The target, a VapC family toxin of a type II toxin-antitoxin system from Thiotrichales: MVAVDTNILVRFLVQDDAEQFQRAKKLLTHHDVYIPDTVMLETEWVLRFAYGLSPDAILQGFLNLLGMENVHVRDAFAVKLALDWFGQQNMDFADAWHLALSQHCGRFATFDDKLIKRAKSKSSCQPFTP

The starting minibinder, 81 residues long: MKYLEAEIQKEDDGPRKLVNVKVVDDEGKPSYLFQQIASDVTVDQISDDEIYVKLYSRKTGEDRLYRVTLKDDKLVMELLN

A model of the two together, with the target as the first chain:
């Protein structure tokens, strides 16, 4: 099993550099690959800010990766939950990720009123202002 | 006018194939991409806006079947099984 960094995923998903895409494709077609949680978070950031991709395009990229049988993550349920909130509730990806990883907690302390509103009735872990 | 275009890519010495389905516009610029990797891939294009993709897994011995459609100029995917 091979762990991958952000640049591997970005080249594979965007396919804007033919040579680096072919190298990433060869890696992903020859190995079981592991995507660290922090790499998934960074990948969304790069796709949004460096490539200007819409939330829908970024969501499609992650759904592509998670549909592949040879792609592994630490907690597939948490990732799917974060992607549902990102796609369906227009929740910021970092916020969705933080909240998805905190579902074993009763509450999530934040100063972000937008997060509190967007997560209302959607999360067992309830965001609140301390 | 936009339409769906599918491509299957393989490595000569690799155990898996890549399938891409993209939305192509009048200038040939792709947007909204479906990508999958599987041991084998079959594509059945029904029309310019509807494609079925079958993905075989040697690990499980099972198929996954996707319906990929173009709705309102956007790619929509649905796992059928």
């Amino acid at each position: 099993m091979v762990a991958v960094d952000t640049n591997i995923l970005v080249r594979f998903l965007v396919q804007d550099d033919a040579e680096q895409f072919q190298r990433a494709k060869k890696l992903l077609t020859h190995h079981d690959v592991y995507i660290p949680d922090t790499v998934m978070l960074e990948t969304e950031w790069v796709l949004r800010f460096a490539y200007g991709l819409s939330p829908d395009a970024i969501l499609q990229g992650f759904l592509n990766l998670l549909g592949m049988e040879n792609v592994h993550v630490r907690d597939a349920f948490a990732v799917k939950l974060a992607l549902d909130w990102f796609g369906q509730q227009n929740m910021d990806f970092a916020d969705a990720w933080h909240l998805a990883l905190s579902q074993h907690c009763g509450r999530f302390a934040t100063f972000d009123d937008k997060l509190i509103k967007r997560a209302k009735s959607k999360s067992s872990c309830q965001p609140f202002t301390p | 006018m936009k339409y769906l275009e599918a491509e299957i890519q393989k490595e000569d010495d690799g155990p898996r194939k890549l399938v891409n389905v993209k939305v192509v516009d009048d200038e040939g610029k792709p947007s909204y991409l479906f990508q999958q990797i599987a041991s084998d891939v079959t594509v059945d294009q029904i029309s310019d806006d509807e494609i079925y993709v079958k993905l075989y897994s040697r690990k499980t011995g099972e198929d996954r079947l996707y319906r990929v459609t173009l709705k309102d100029d956007k790619l929509v995917m649905e796992l059928l099984n």

The site was mostly helical. On the target, F12, F21, L28 and M68 offered hydrophobic surface, K25, D32 and E69 offered charges, and Q15, H30, Q60 and N64 offered hydrogen bonds. The binder met it with strands and loops, its third strand lying against target N64 and G67. All structures and outcomes here were computed, and none was measured. Each round modified the template, the best design up to that point.

We began with Q36A, in the third strand, and the predicted effect was strongly negative. Binder Q36 had hydrogen-bonded to the backbone of target N64 and rested against G67. With alanine, no reliable complex emerged, suggesting that this side chain helped anchor the strand.

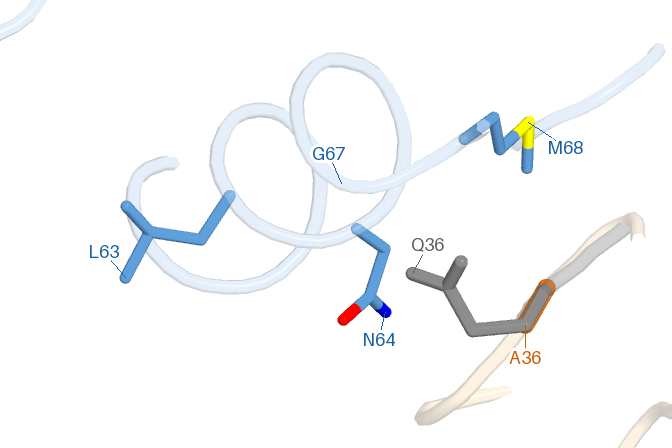
Q36A near target N64 and G67, with the old side chain gray, the new one orange and target residues blue. Here and below, any dashes link polar atoms that lie close in one sampled model; some don't hold up in repeat predictions, and the text doesn't count them.

Round two combined F34D, Q36N and S57T, and ranked far lower. Binder F34 had only grazed the target, while Q36 bonded to target N64 and S57 to target E69. The variant could not be placed with confidence, and blame could not be divided.

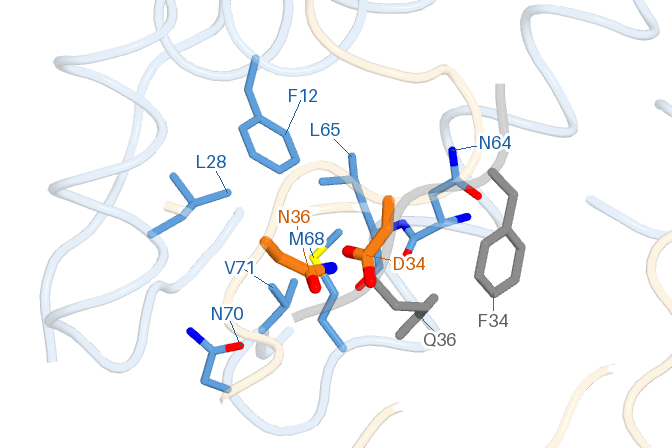
Q36N and F34D laid onto the earlier pose, near target F12, N64 and M68.

Next came M77S, in the sixth strand, which was predicted to be beneficial. Methionine had leaned on target Q60 and L63; serine hydrogen-bonded to Q60 instead. A small polar group apparently suited this spot, and the variant became the template.

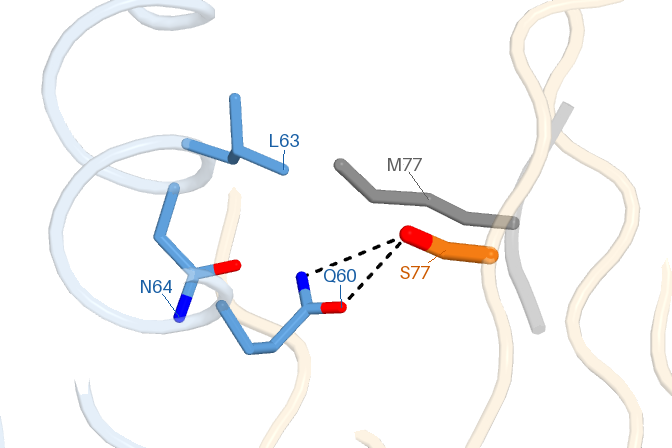
M77S beside target Q60, L63 and N64.

With the loop substitution E11L, predicted affinity decreased sharply. Glutamate had formed a salt bridge with target K25 and touched K26 and H30. Leucine gave no dependable pose, probably because it could not pair with that positive charge.

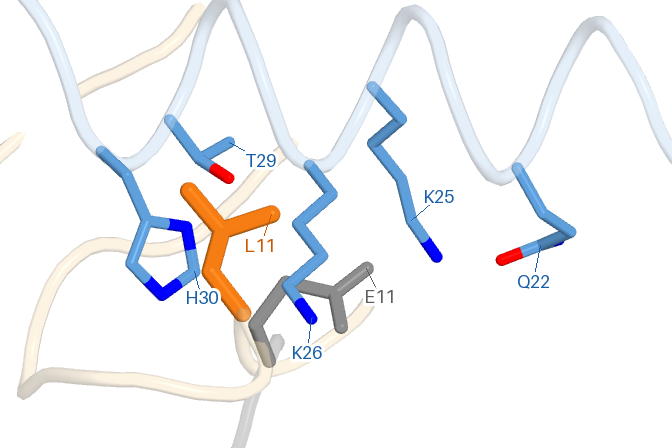
E11L laid onto the earlier pose, near target K25, K26 and H30.

Q36E, in round five, was predicted to be strongly deleterious. Glutamate still touched target G67, but its hydrogen bond went to the backbone of M68 rather than N64, and binder L33 and Q35 lost their backbone bonds to N64. Unlike glutamine, a charged glutamate cannot donate a hydrogen bond, which may have unsettled the strand.

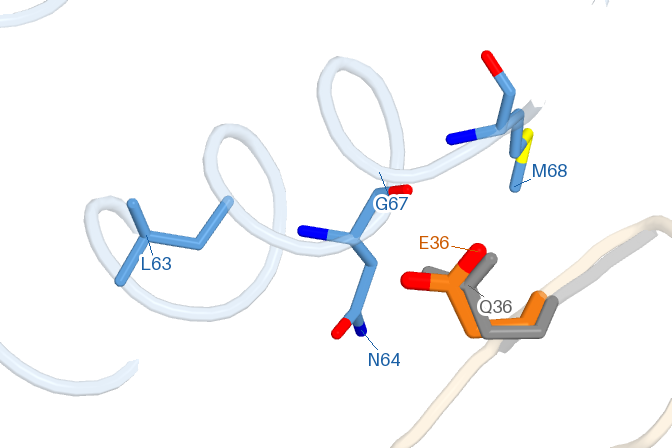
Q36E among target N64, G67 and M68.

S57K and L75N together ranked much lower. In the fourth strand, lysine gave up serine's hydrogen bond to target E69 and bonded to the backbone of G67, a contact that binder R64 lost. Asparagine abandoned leucine's packing against target Q60. New bonds to E69 elsewhere evidently did not compensate.

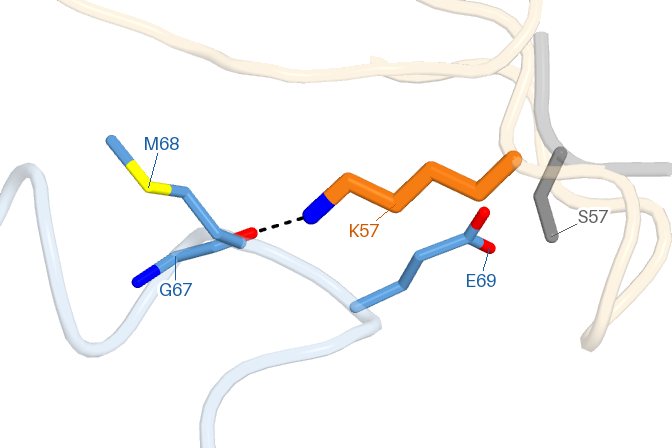
S57K beside target G67, M68 and E69.

Round seven paired I37Y with R64Q, and the predicted effect was severely negative. Binder I37 had nestled against target L28, T29 and M68, and binder R64 had bonded to the backbone of G67. No trustworthy pose remained; crowding by tyrosine or loss of the arginine could have been responsible.

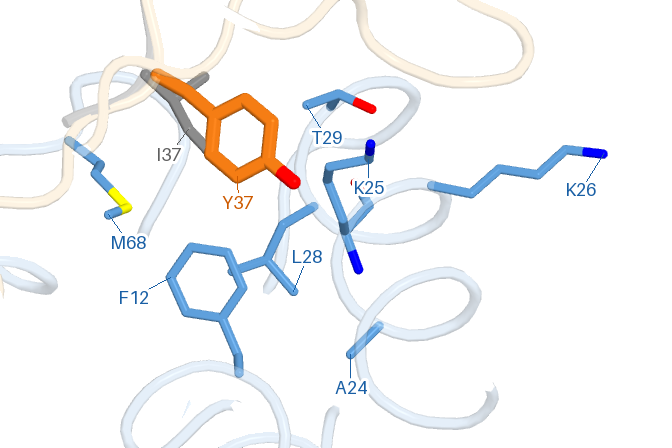
I37Y laid onto the earlier pose, near target L28, T29 and M68.

The loop substitutions E11Q, D13T and K59Y were expected to reduce affinity. Each removed a charge and a polar contact: the salt bridge to target K25, the hydrogen bond to H30 and the salt bridge to D32, respectively. The light packing that remained seemed a poor exchange.

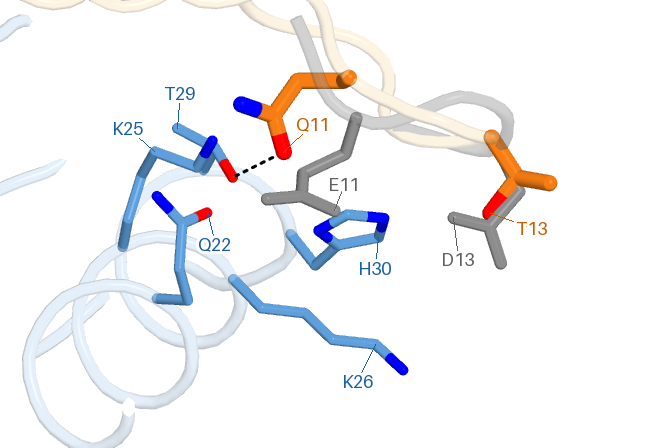
E11Q and D13T near target K25, T29 and H30.

S57H with K59S was predicted to be neutral, so the template stood. Histidine merely touched target E69, and the bridge from position 59 to target D32 vanished. However, the new serine hydrogen-bonded to E69 and binder R16 gained a salt bridge to it, perhaps balancing the losses.

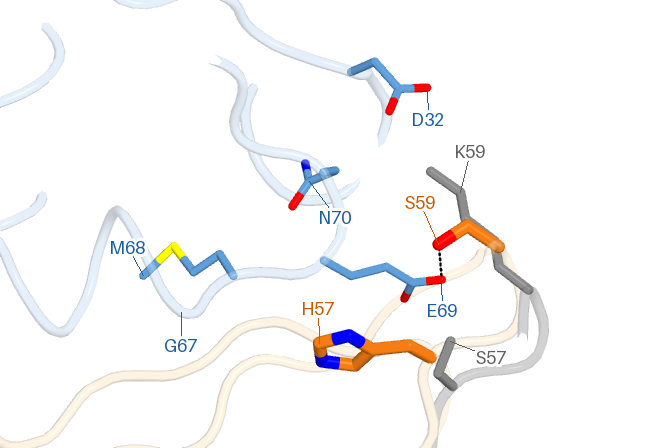
K59S and S57H near target D32 and E69.

In round ten, Q9I and E11Q ranked lower. Isoleucine, in the first strand, packed against target F21 and K25 but could not keep glutamine's hydrogen bond to K25. The salt bridge from position 11 went too, suggesting that this lysine needed polar partners as well as packing.

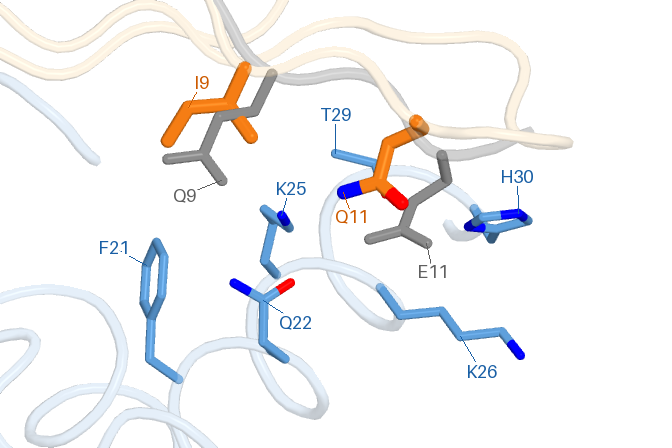
Q9I and E11Q near target F21, K25 and T29.

G14A, N20Q and Y32P left predicted affinity about unchanged and were not kept. Alanine added contact with target T29 and H30, while glutamine lost the hydrogen bond to Q15 and proline lost tyrosine's hold on D56 and A57. These changes, along with new salt bridges from binder R16, may have cancelled out.

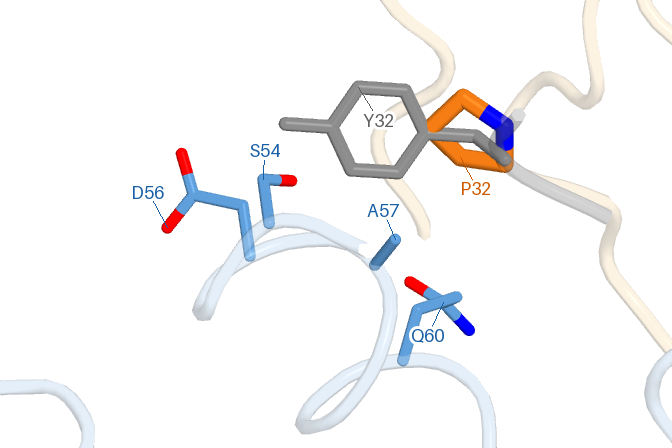
Y32P near target D56, A57 and Q60.

For S31M with Q35Y, the predicted effect was negative. Methionine found new packing on target L13, L53 and A57. Tyrosine stayed against target F12 and N64 but lost glutamine's side-chain hydrogen bonds to them, and binder N20 let go of target Q15. The ring may have been too bulky for this stretch of strand.

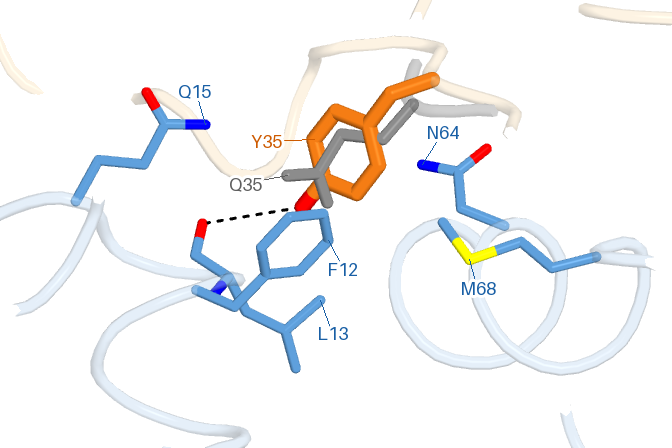
Q35Y among target F12, L13 and N64.

Round thirteen, N20Q with K59R, was expected to enhance affinity. Here glutamine, in the second strand, preserved the hydrogen bond to target Q15. Arginine kept the salt bridge to target D32 and added a bond to the backbone of E69, plausibly because its broad charged group can serve several partners. Both substitutions entered the template.

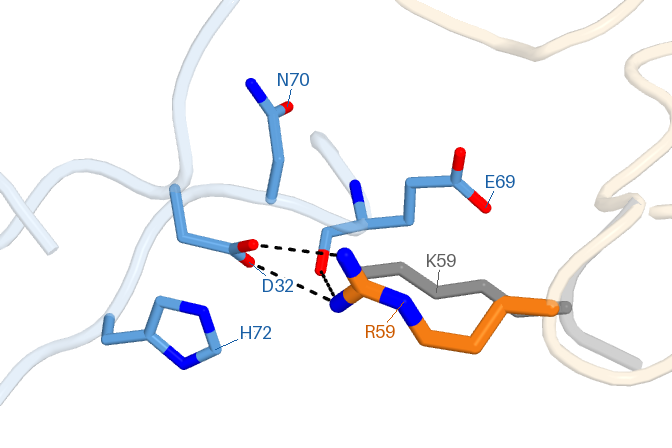
K59R near target D32, E69 and N70.

G14Q and Q20Y then ranked far lower. Glutamine replaced glycine's backbone bond to target H30 with side-chain bonds to T29 and H30, but binder E11 and I37 lost packing in that area. Tyrosine dropped the bond to target Q15 and only brushed its surroundings. Either larger residue might have disturbed the fit.

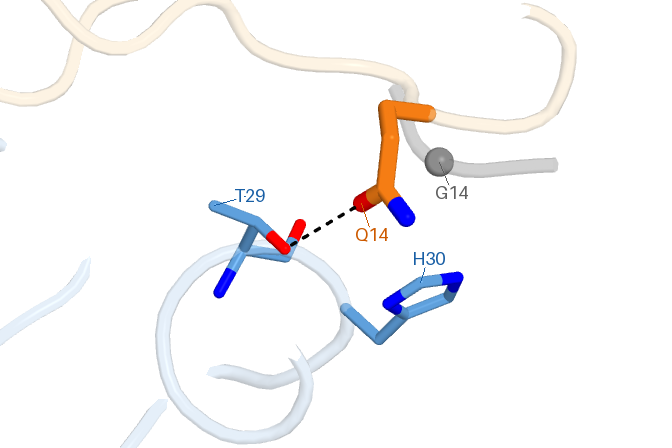
G14Q beside target T29 and H30.

With G14A, L33R and Q35M, predicted affinity increased. Alanine rested on target H30, and arginine added a hydrogen bond to Q15. Methionine gave up glutamine's side-chain bonds but kept its packing on target F12 and N64, and the backbone bonds from both 33 and 35 to N64 survived. Binder S77 lost its bond to target Q60. All three were carried forward, with no way to credit one alone.

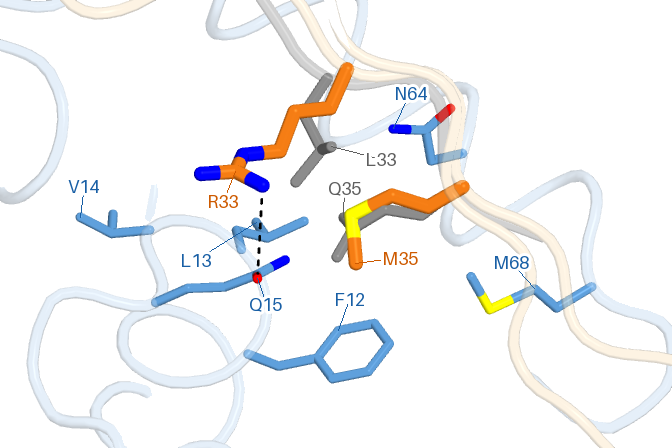
Q35M and L33R near target F12, Q15 and N64.

R16N with I37Y was predicted to be highly deleterious. Asparagine exchanged the loop's salt bridge to target D32 for hydrogen bonds to E69 and N70, while tyrosine left L28 for F12 and T29. The whole binder shifted, pulling its Q9 off target K25, as might happen if the ring did not fit.

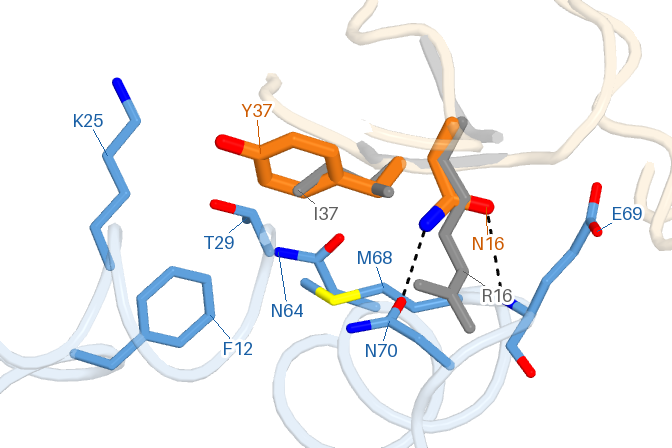
I37Y and R16N near target F12, M68 and N70, with the old binder laid onto the new pose.

In round seventeen, Y32P and Q36R had a positive predicted effect and joined the template. Proline sat against target A57 and Q60, where tyrosine had touched D56 and A57. Arginine hydrogen-bonded to target N64 and stayed against G67, and binder I37 gained a backbone-to-backbone bond with target E69. A long hydrogen-bond donor seemed to suit position 36, although proline may have contributed.

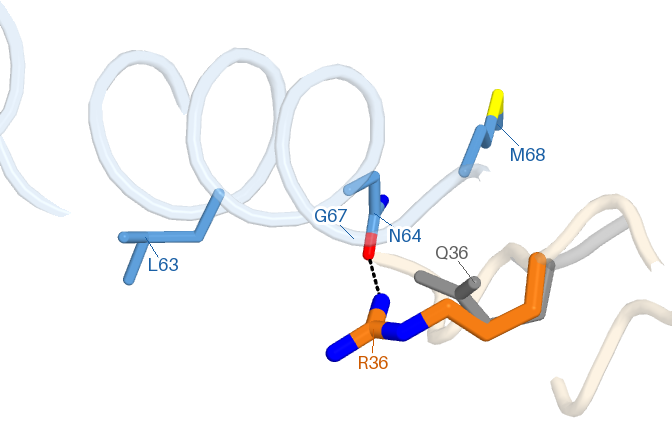
Q36R among target L63, N64 and G67.

E11R and F34Y were expected to reduce affinity greatly. Neither new side chain held a lasting contact, the pose moved, and both the salt bridge and binder Q9's hydrogen bond to target K25 disappeared. Repulsion between arginine and that lysine was a likely cause, though not an isolated one.

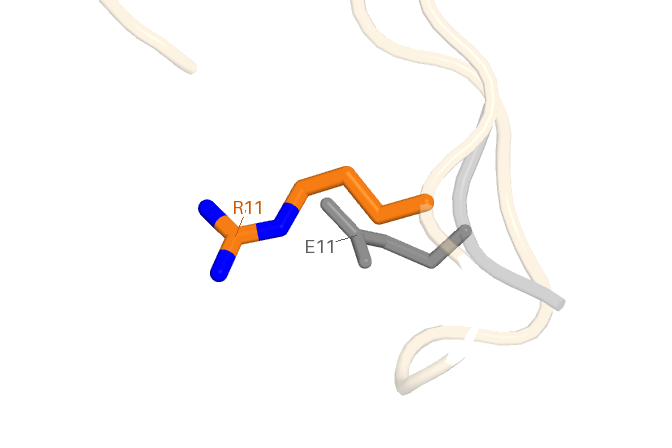
E11R with the old binder laid onto the new pose, and no target residue close enough to draw.

L18N with I37Y ranked far lower. Binder L18, in the second strand, had packed against target F12 and K25, and I37 against L28 and M68. No convincing complex was found, possibly because two nonpolar contacts were disturbed at once.

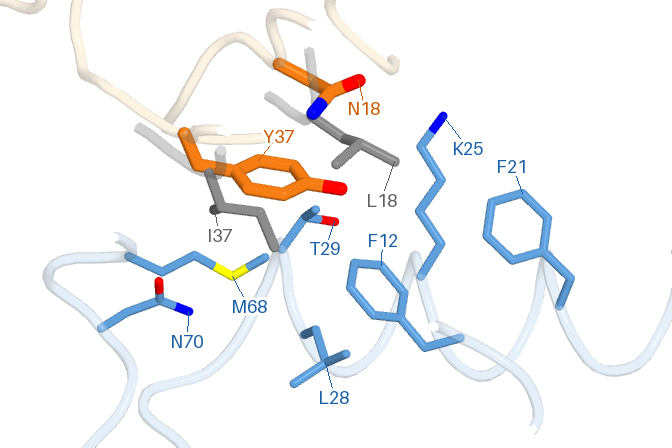
I37Y and L18N laid onto the earlier pose, near target F12, K25, L28 and M68.

The best design was therefore the template from round seventeen, carrying G14A, N20Q, Y32P, L33R, Q35M, Q36R, K59R and M77S. It ranked far higher than the start, and its predicted interface was confident.

Its sequence: MKYLEAEIQKEDDAPRKLVQVKVVDDEGKPSPRFMRIASDVTVDQISDDEIYVKLYSRRTGEDRLYRVTLKDDKLVSELLN

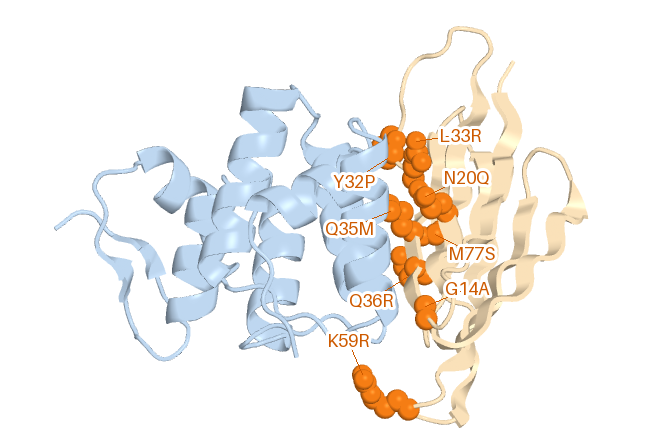
The final complex, with the target pale blue, the binder pale orange and side chains that differ from the start as orange spheres.

For this target, the predictions favored a third strand held by backbone bonds to target N64 and E69. Binder position 36 did best with a long donor, glutamine or arginine, and poorly with alanine or glutamate. Position 35 accommodated glutamine or methionine against target F12, while leucine at 18 and isoleucine at 37 covered the hydrophobic surface.

Around that core, the predictions favored matched charges: binder E11, supported by Q9, at target K25, and arginines at 16 and 59 toward target D32 and E69. They also favored polar residues at 20 and 33 for target Q15, and small ones at 14 and 77. Every variant that replaced E11 ranked lower, as did every one with tyrosine at 20, 35 or 37, so these were changes to avoid, although the tyrosines were never tested alone.